# Designing a minibinder for a Shewanella antitoxin protein

The target is the antitoxin Xre/MbcA/ParS-like toxin-binding domain-containing protein from Shewanella.

Target sequence: MPEIDSNEPRAVSVGIRAVLKILEKWSCDQQQVKALLKLPENYNDLDFEHENFSLEQVERVRCILNIHASLRTLFTNPENVYGFMSMVNHNSPFNGSTPLNFILNDKAYNFQLVIKHLESQLY

Starting binder: RYVIPEDPDHPEFRRVAQLASAHYEFLRELQENGEGLDDEDVFLGLAFIIQQVFGVGRRQGREFARYVIAQ

Here is the predicted structure of the unmutated complex.
């Protein structure tokens, strides 16, 4: 008999709520949050446990969680942990833009490039 | 589907534990700051994050979440 996973919507809801707080700490405004997560204008009123999220939305949640965890591991100073995404970065792949603007560019692969950049500094 | 080594001294186990602990600390911060997360939310959120970030199965995500919380 297949097992029923009644907790999946609740778990997804927690993940999204965590990401929303991360984006707040990255100083994202409402339009940036909507663009990063592909959310509707009224996202503050949504019941995330009962929303149907696309694979793209879940992937974006996953990527942001990964970036955040890497930053908390890489930096001890909260100002660097949460400021990194807004600081102009001259290293590849950012080349003079901010990492936040880099992932705001509507190319889904850009999240993976940030993830790999941070991983190279951890391991 | 990825499988985390079971040996706590394995370098990959330690890497996953380090990153998972960072996620757990953040979820606990949210709970403590009044974001409406009970202990079950923290557990389920952590297990989901481990599953998604590391590409492991649901069962191993929950087992690893329990390990991290117990530390």

Every structure and outcome here comes from computational prediction, and none is confirmed by experiment.

## Helix 1 and the edges of the interface

Step 1. What do L19K, N33S and R58Y do to the starting binder?

Prediction: The score hardly moves, so the start remains the incumbent, the best design so far and the basis of the next step. Binder L19 rests against target A69. Lysine keeps that contact and adds hydrogen bonds to target N66 and S70 and a salt bridge to E119. Meanwhile, R58Y gives up a salt bridge to target D5, and position 33 stays off the interface.

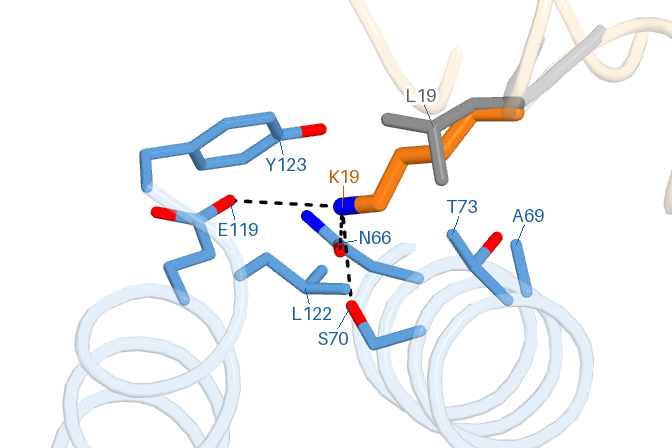
L19K near target N66, A69, S70 and E119, with the old side chain gray, the new one orange and target residues blue. Here and below, any dashes link polar atoms that lie close in one sampled model; some don't hold up in repeat predictions, and the text doesn't count them.

Step 2. How does the binder fare with L19W, E35W and R58Q?

Prediction: It scores far below the incumbent. W19 lies against target A69 and S70, W35 trades a salt bridge with target K21 for packing against R17, and Q58 holds target D5 by just a hydrogen bond. One or both bulky tryptophans may fit poorly, though no substitution is tested alone.

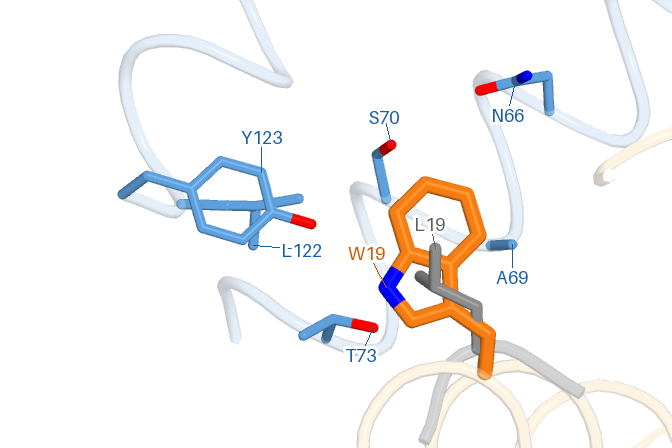
L19W beside target N66, A69, S70 and T73.

Step 3. Do A17L and Q52K make a difference?

Prediction: Expected affinity is about the same, and neither is kept. In helix 2, K52 retains the glutamine's contact with target R62 and also reaches V58. Binder position 17 has no lasting contact with either side chain.

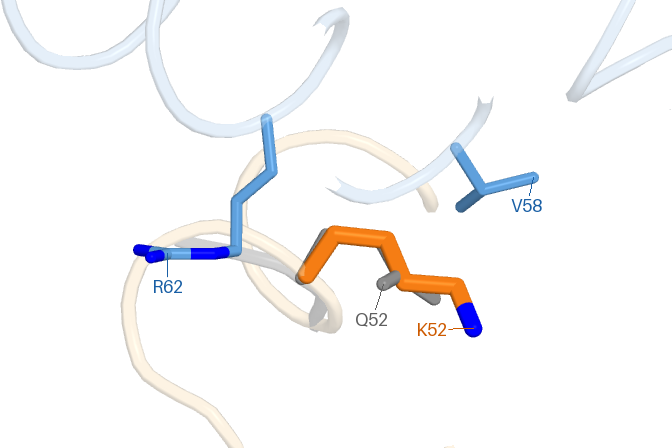
Q52K with target V58 and R62.

Step 4. What happens when L19K is paired with R58D?

Prediction: The variant scores level with the incumbent, which stays. K19 again forms polar links to target N66, S70 and E119, while D58 touches target D5 but cannot form a salt bridge with another acid. A gain and a loss may cancel, or both may be small.

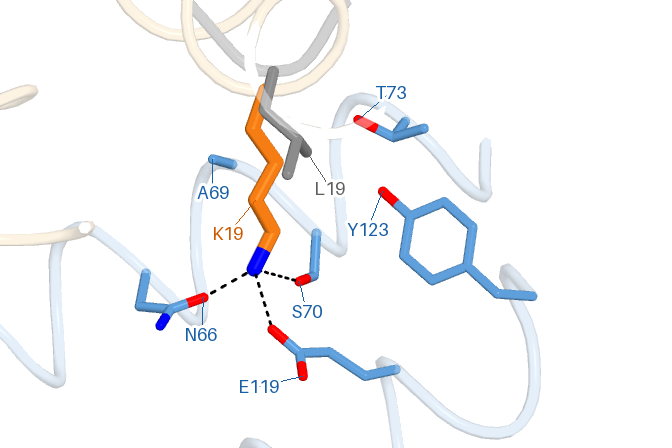
L19K among target N66, S70 and E119.

## The loop and its neighbouring helices

Step 5. What follows from E35L and L44A?

Prediction: The pair is expected to reduce affinity and is dropped. L35 keeps the backbone hydrogen bond to target R17 but has no charge to pair with target K21. Binder L44 spans target N7, R10 and A11, whereas alanine reaches only A11. The thinner packing is a plausible cause, although the two effects are not separated.

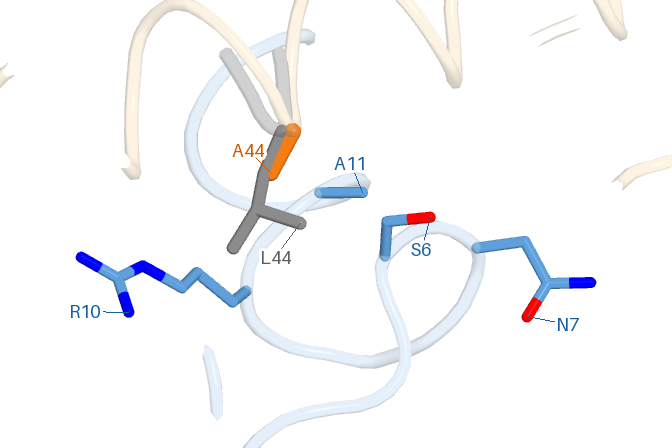
L44A opposite target N7, R10 and A11.

Step 6. How do R15G and L27D affect the design?

Prediction: The score is essentially unchanged, and the incumbent stands. Glycine removes the side chain that lies against target Y123. Binder position 27 only grazes target V14 and A18, as leucine or aspartate, which may explain why a charge is tolerated near these nonpolar residues.

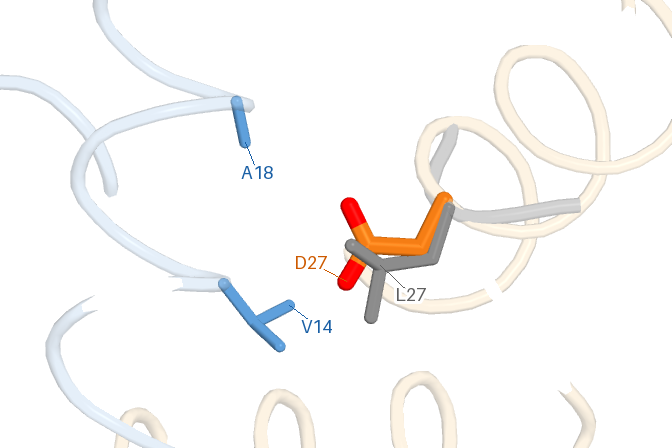
L27D near target V14 and A18.

Step 7. What about A17L, Q18R and R58D together?

Prediction: Modelled binding is much as before, so none carries forward. L17 remains off the interface, and R18 meets target T73 as the glutamine does. D58 loses the salt bridge to target D5, while binder R62 gains one to target E8, perhaps compensating.

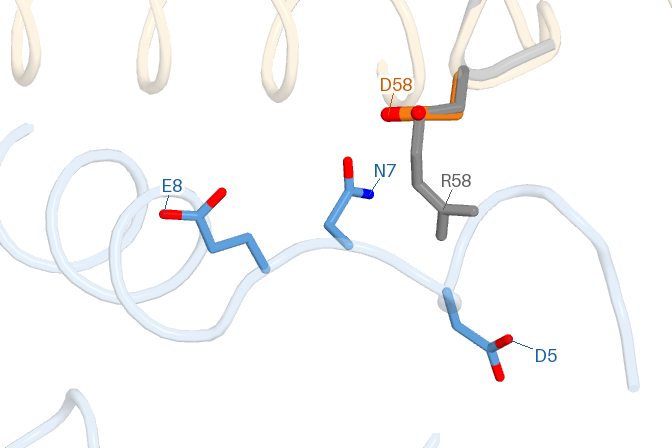
R58D with target D5, N7 and E8.

Step 8. Where do Y2R and F54H leave the binder?

Prediction: It is superior by the score and becomes the incumbent. Neither position holds a stable contact with the target before or after, and binder F48 loses touch with target G15. The contacts do not explain this gain.

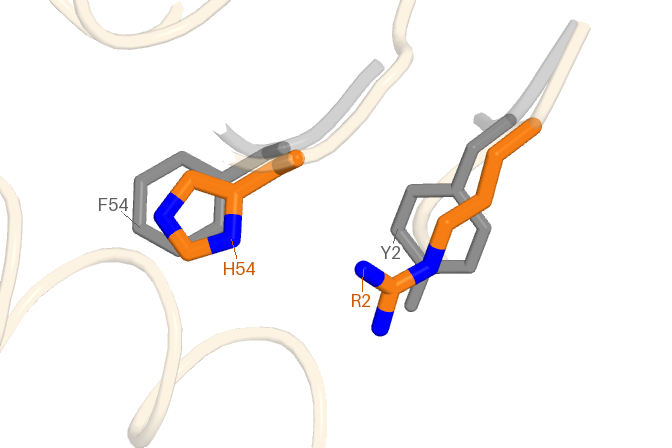
Y2R and F54H, with no target residue close enough to be drawn.

Step 9. With R2 and H54 in place, what do L27I, L30Y and L44V bring?

Prediction: This variant is predicted to bind far more weakly and is discarded. Binder L30 sits against target A18 and K21, but tyrosine lies against target R17 instead, and binder E35 loses its backbone hydrogen bond to that arginine. V44 no longer reaches target N7, and I27 makes no lasting contact. Leucine's shape may matter at 30, 44 or both. Valine and isoleucine also branch close to the backbone, which generally suits helices less well.

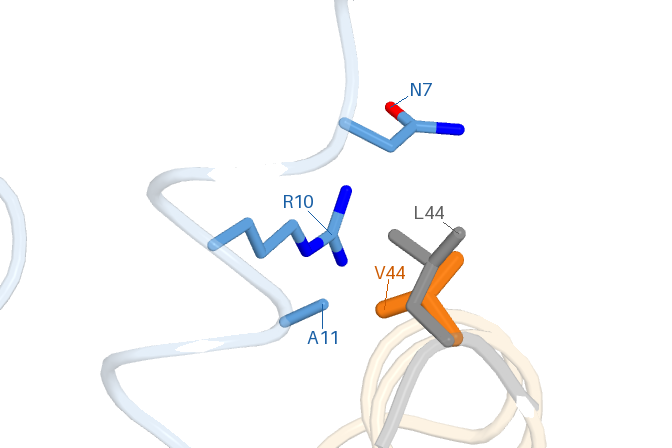
L44V facing target N7, R10 and A11.

Step 10. How do G36D, I50L and R58D compare with the incumbent?

Prediction: The combination is inferior by the score and is set aside. A backbone hydrogen bond to target R17 shifts from binder E35 to D36, L50 stays off the interface, and D58 loses target D5. Since R58D appears in two neutral variants, suspicion falls on losing the flexible loop glycine or on altered packing within the binder at 50.

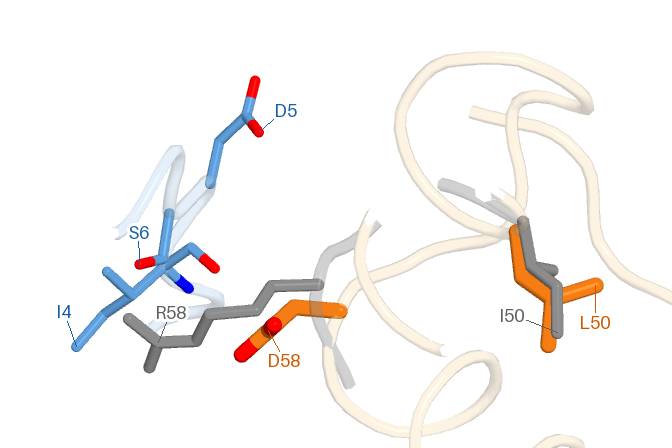
R58D and I50L, shown with target I4, D5 and S6.

## The polar rim

Step 11. What is the effect of R15Y and Q51N?

Prediction: Little change in affinity is expected, and the incumbent holds. Y15 leans on target L122 where the arginine meets Y123, and position 51 has no stable partner on the target. Binder R58 switches its salt bridge from target D5 to E8, suggesting that this acidic edge accepts more than one arrangement.

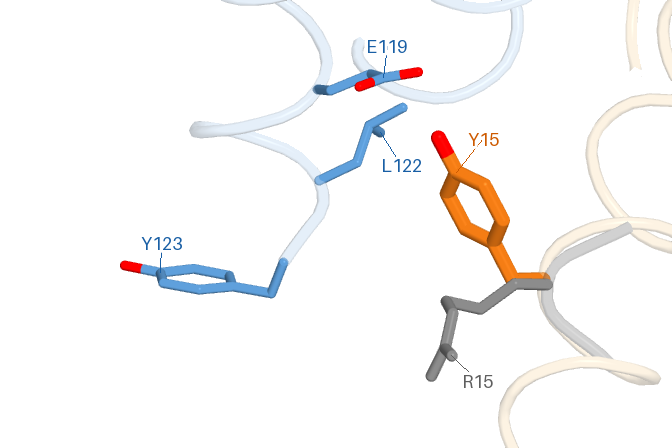
R15Y beside target E119, L122 and Y123.

Step 12. Do A22F and R62N shift the balance?

Prediction: They score about even with the incumbent and are not retained. Binder A22 touches target A69, while the larger phenylalanine extends to R72 and T73. N62 forfeits a salt bridge to target D5, but binder R1 forms one, so contacts are largely exchanged.

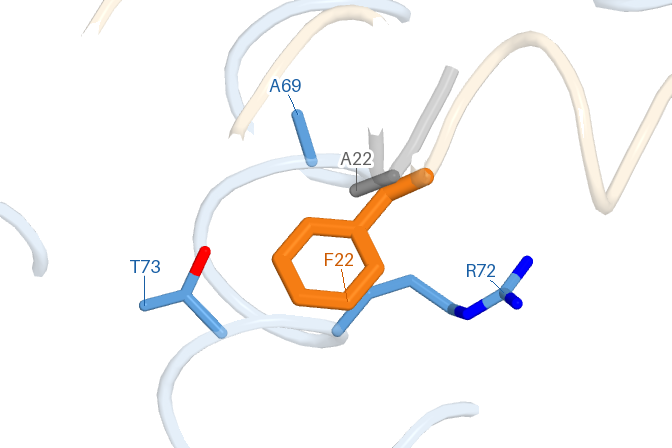
A22F against target A69, R72 and T73.

Step 13. What comes of E25M and R58A?

Prediction: Computed binding stays comparable, leaving the incumbent in place. The salt bridges from binder E25 to target R72 and from binder R58 to target D5 both disappear. Water competes for exposed charges, which may be why these pairs seem to contribute little.

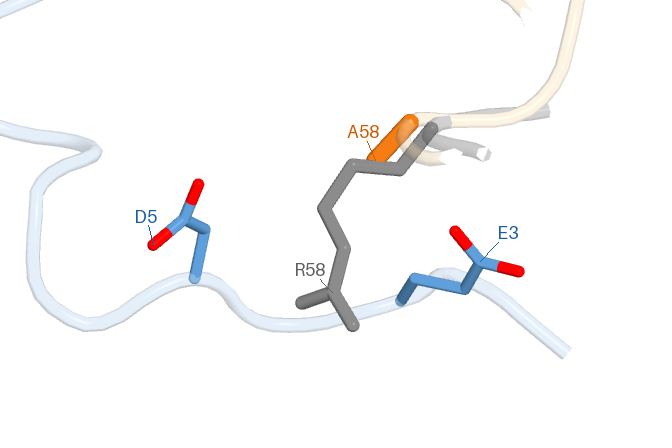
R58A near target E3 and D5.

## The binding face of helices 1 and 2

Step 14. How does the design respond to E40N and V53D?

Prediction: The pair is predicted to strengthen binding, and both enter the incumbent. Where valine simply touches target N66, D53 adds a hydrogen bond to it and a salt bridge to target R62. N40 gives up the glutamate's contact with target R10. Aspartate looks well matched to its polar neighbours, but either substitution could be responsible.

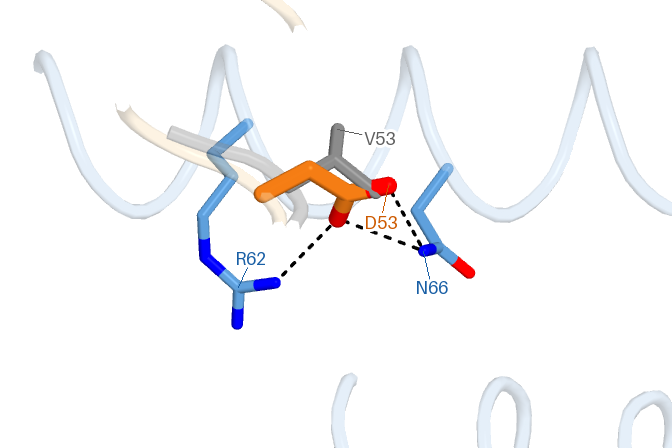
V53D with target R62 and N66.

Step 15. What if L19K is combined with the reversal D53V?

Prediction: The result is roughly a tie, so the incumbent keeps L19 and D53. K19 makes its links to target N66, S70 and E119, while V53 replaces the aspartate's polar bonds with packing against target L65 and N66. The lysine may offset a loss, or D53 may matter less than its contacts suggest.

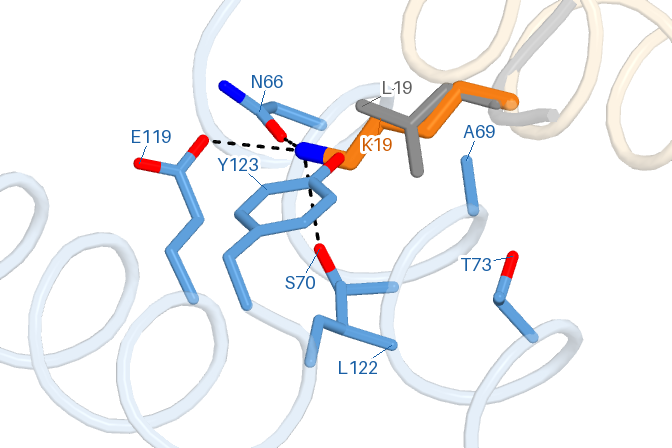
L19K alongside target N66, A69, S70 and E119.

Step 16. How do R15W, H23I and E35Q fare?

Prediction: They leave the score about where it is and are not adopted. W15 still meets target Y123 but lacks the backbone hydrogen bond, and I23 keeps target A69 while losing L65. Q35 gives up the salt bridge to target K21, so losing that bridge is unlikely to explain steps 2 and 5 by itself.

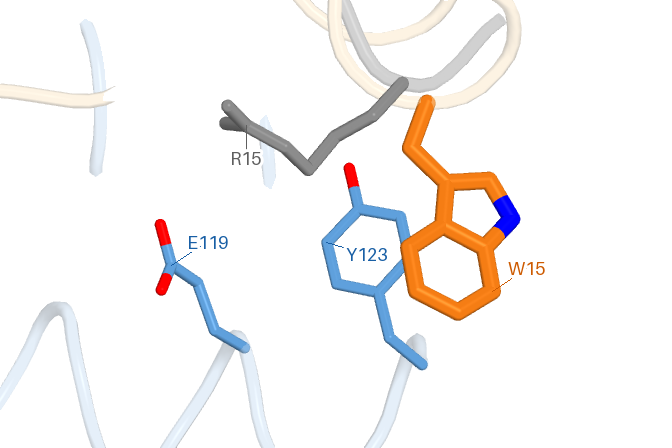
R15W near target E119 and Y123.

Step 17. What do L27F, D41E and L44M change?

Prediction: Expected affinity is similar, and the incumbent remains. F27 settles against target A18, while M44 keeps target R10 but loses N7. The longer E41 forms salt bridges with both target R10 and R17, yet also approaches target E49, whose like charge may offset the added attraction.

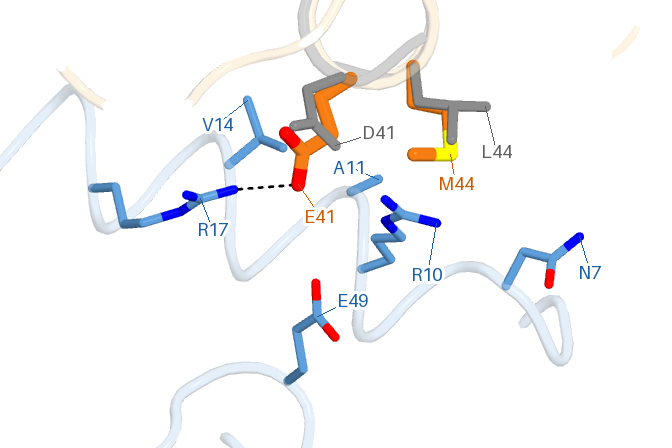
D41E and L44M among target N7, R10, V14, R17 and E49.

Step 18. What results from R1H, F48W and D53V?

Prediction: This design is predicted to bind more tightly and takes over as incumbent. Binder F48 covers target A11 and V12, and tryptophan extends that cover to G15 and V61. V53 touches target N66 without the aspartate's polar bonds, and H1 has no lasting contact. Small alanine and glycine residues leave room on a helix for a broad ring, so W48 is the likeliest contributor, though it is not tested alone.

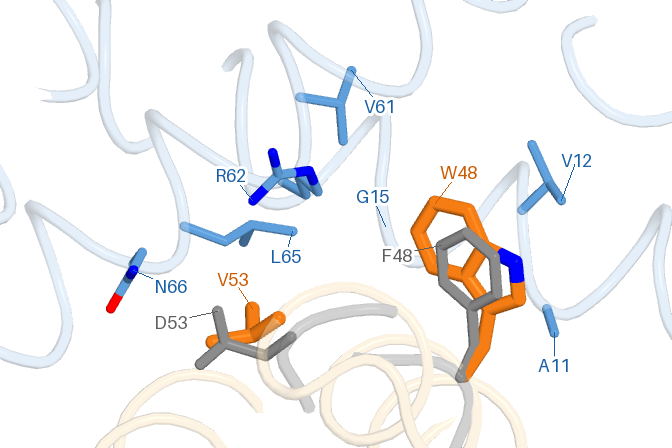
F48W and D53V with target A11, V12, G15, V61, R62 and N66.

## What the target wants from a binder

The best design overall comes from step 18 and scores far above the start. It carries R1H, Y2R, E40N, F48W and F54H, and its interface is predicted with confidence.

Final binder: HRVIPEDPDHPEFRRVAQLASAHYEFLRELQENGEGLDDNDVFLGLAWIIQQVHGVGRRQGREFARYVIAQ

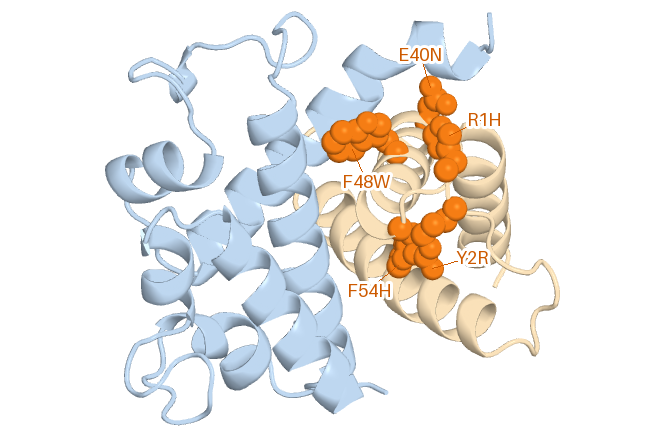
The whole final complex, with the target pale blue, the binder pale orange and side chains that differ from the start as orange spheres.

The predictions favor a nonpolar core built around two aromatic binder residues: F26 against target A18, K21, I22, K25 and H68, and W48 over target A11, V12, G15 and V61. Binder leucines 30 and 44 extend this surface, and I49 covers target L65. Position 53 accommodates valine or aspartate.

Around the core, the favored design sets acids against the target's basic residues: binder D38 and D41 with target R10, binder E35 with target K21, and binder E25 and E29 with target R72. Some of these bridges appear dispensable, and the roles of binder F26, E29, D38 and I49 rest on modelled contacts alone. Binder positions 15 and 58 tolerate varied side chains, and the extra polar bonds of K19 bring no evident net gain.

The predictions argue against combinations that shorten binder L44, put tyrosine at 30, place tryptophans at 19 and 35, or replace G36 and I50. Each warning applies to substitutions made in groups, so the individual causes remain inferences.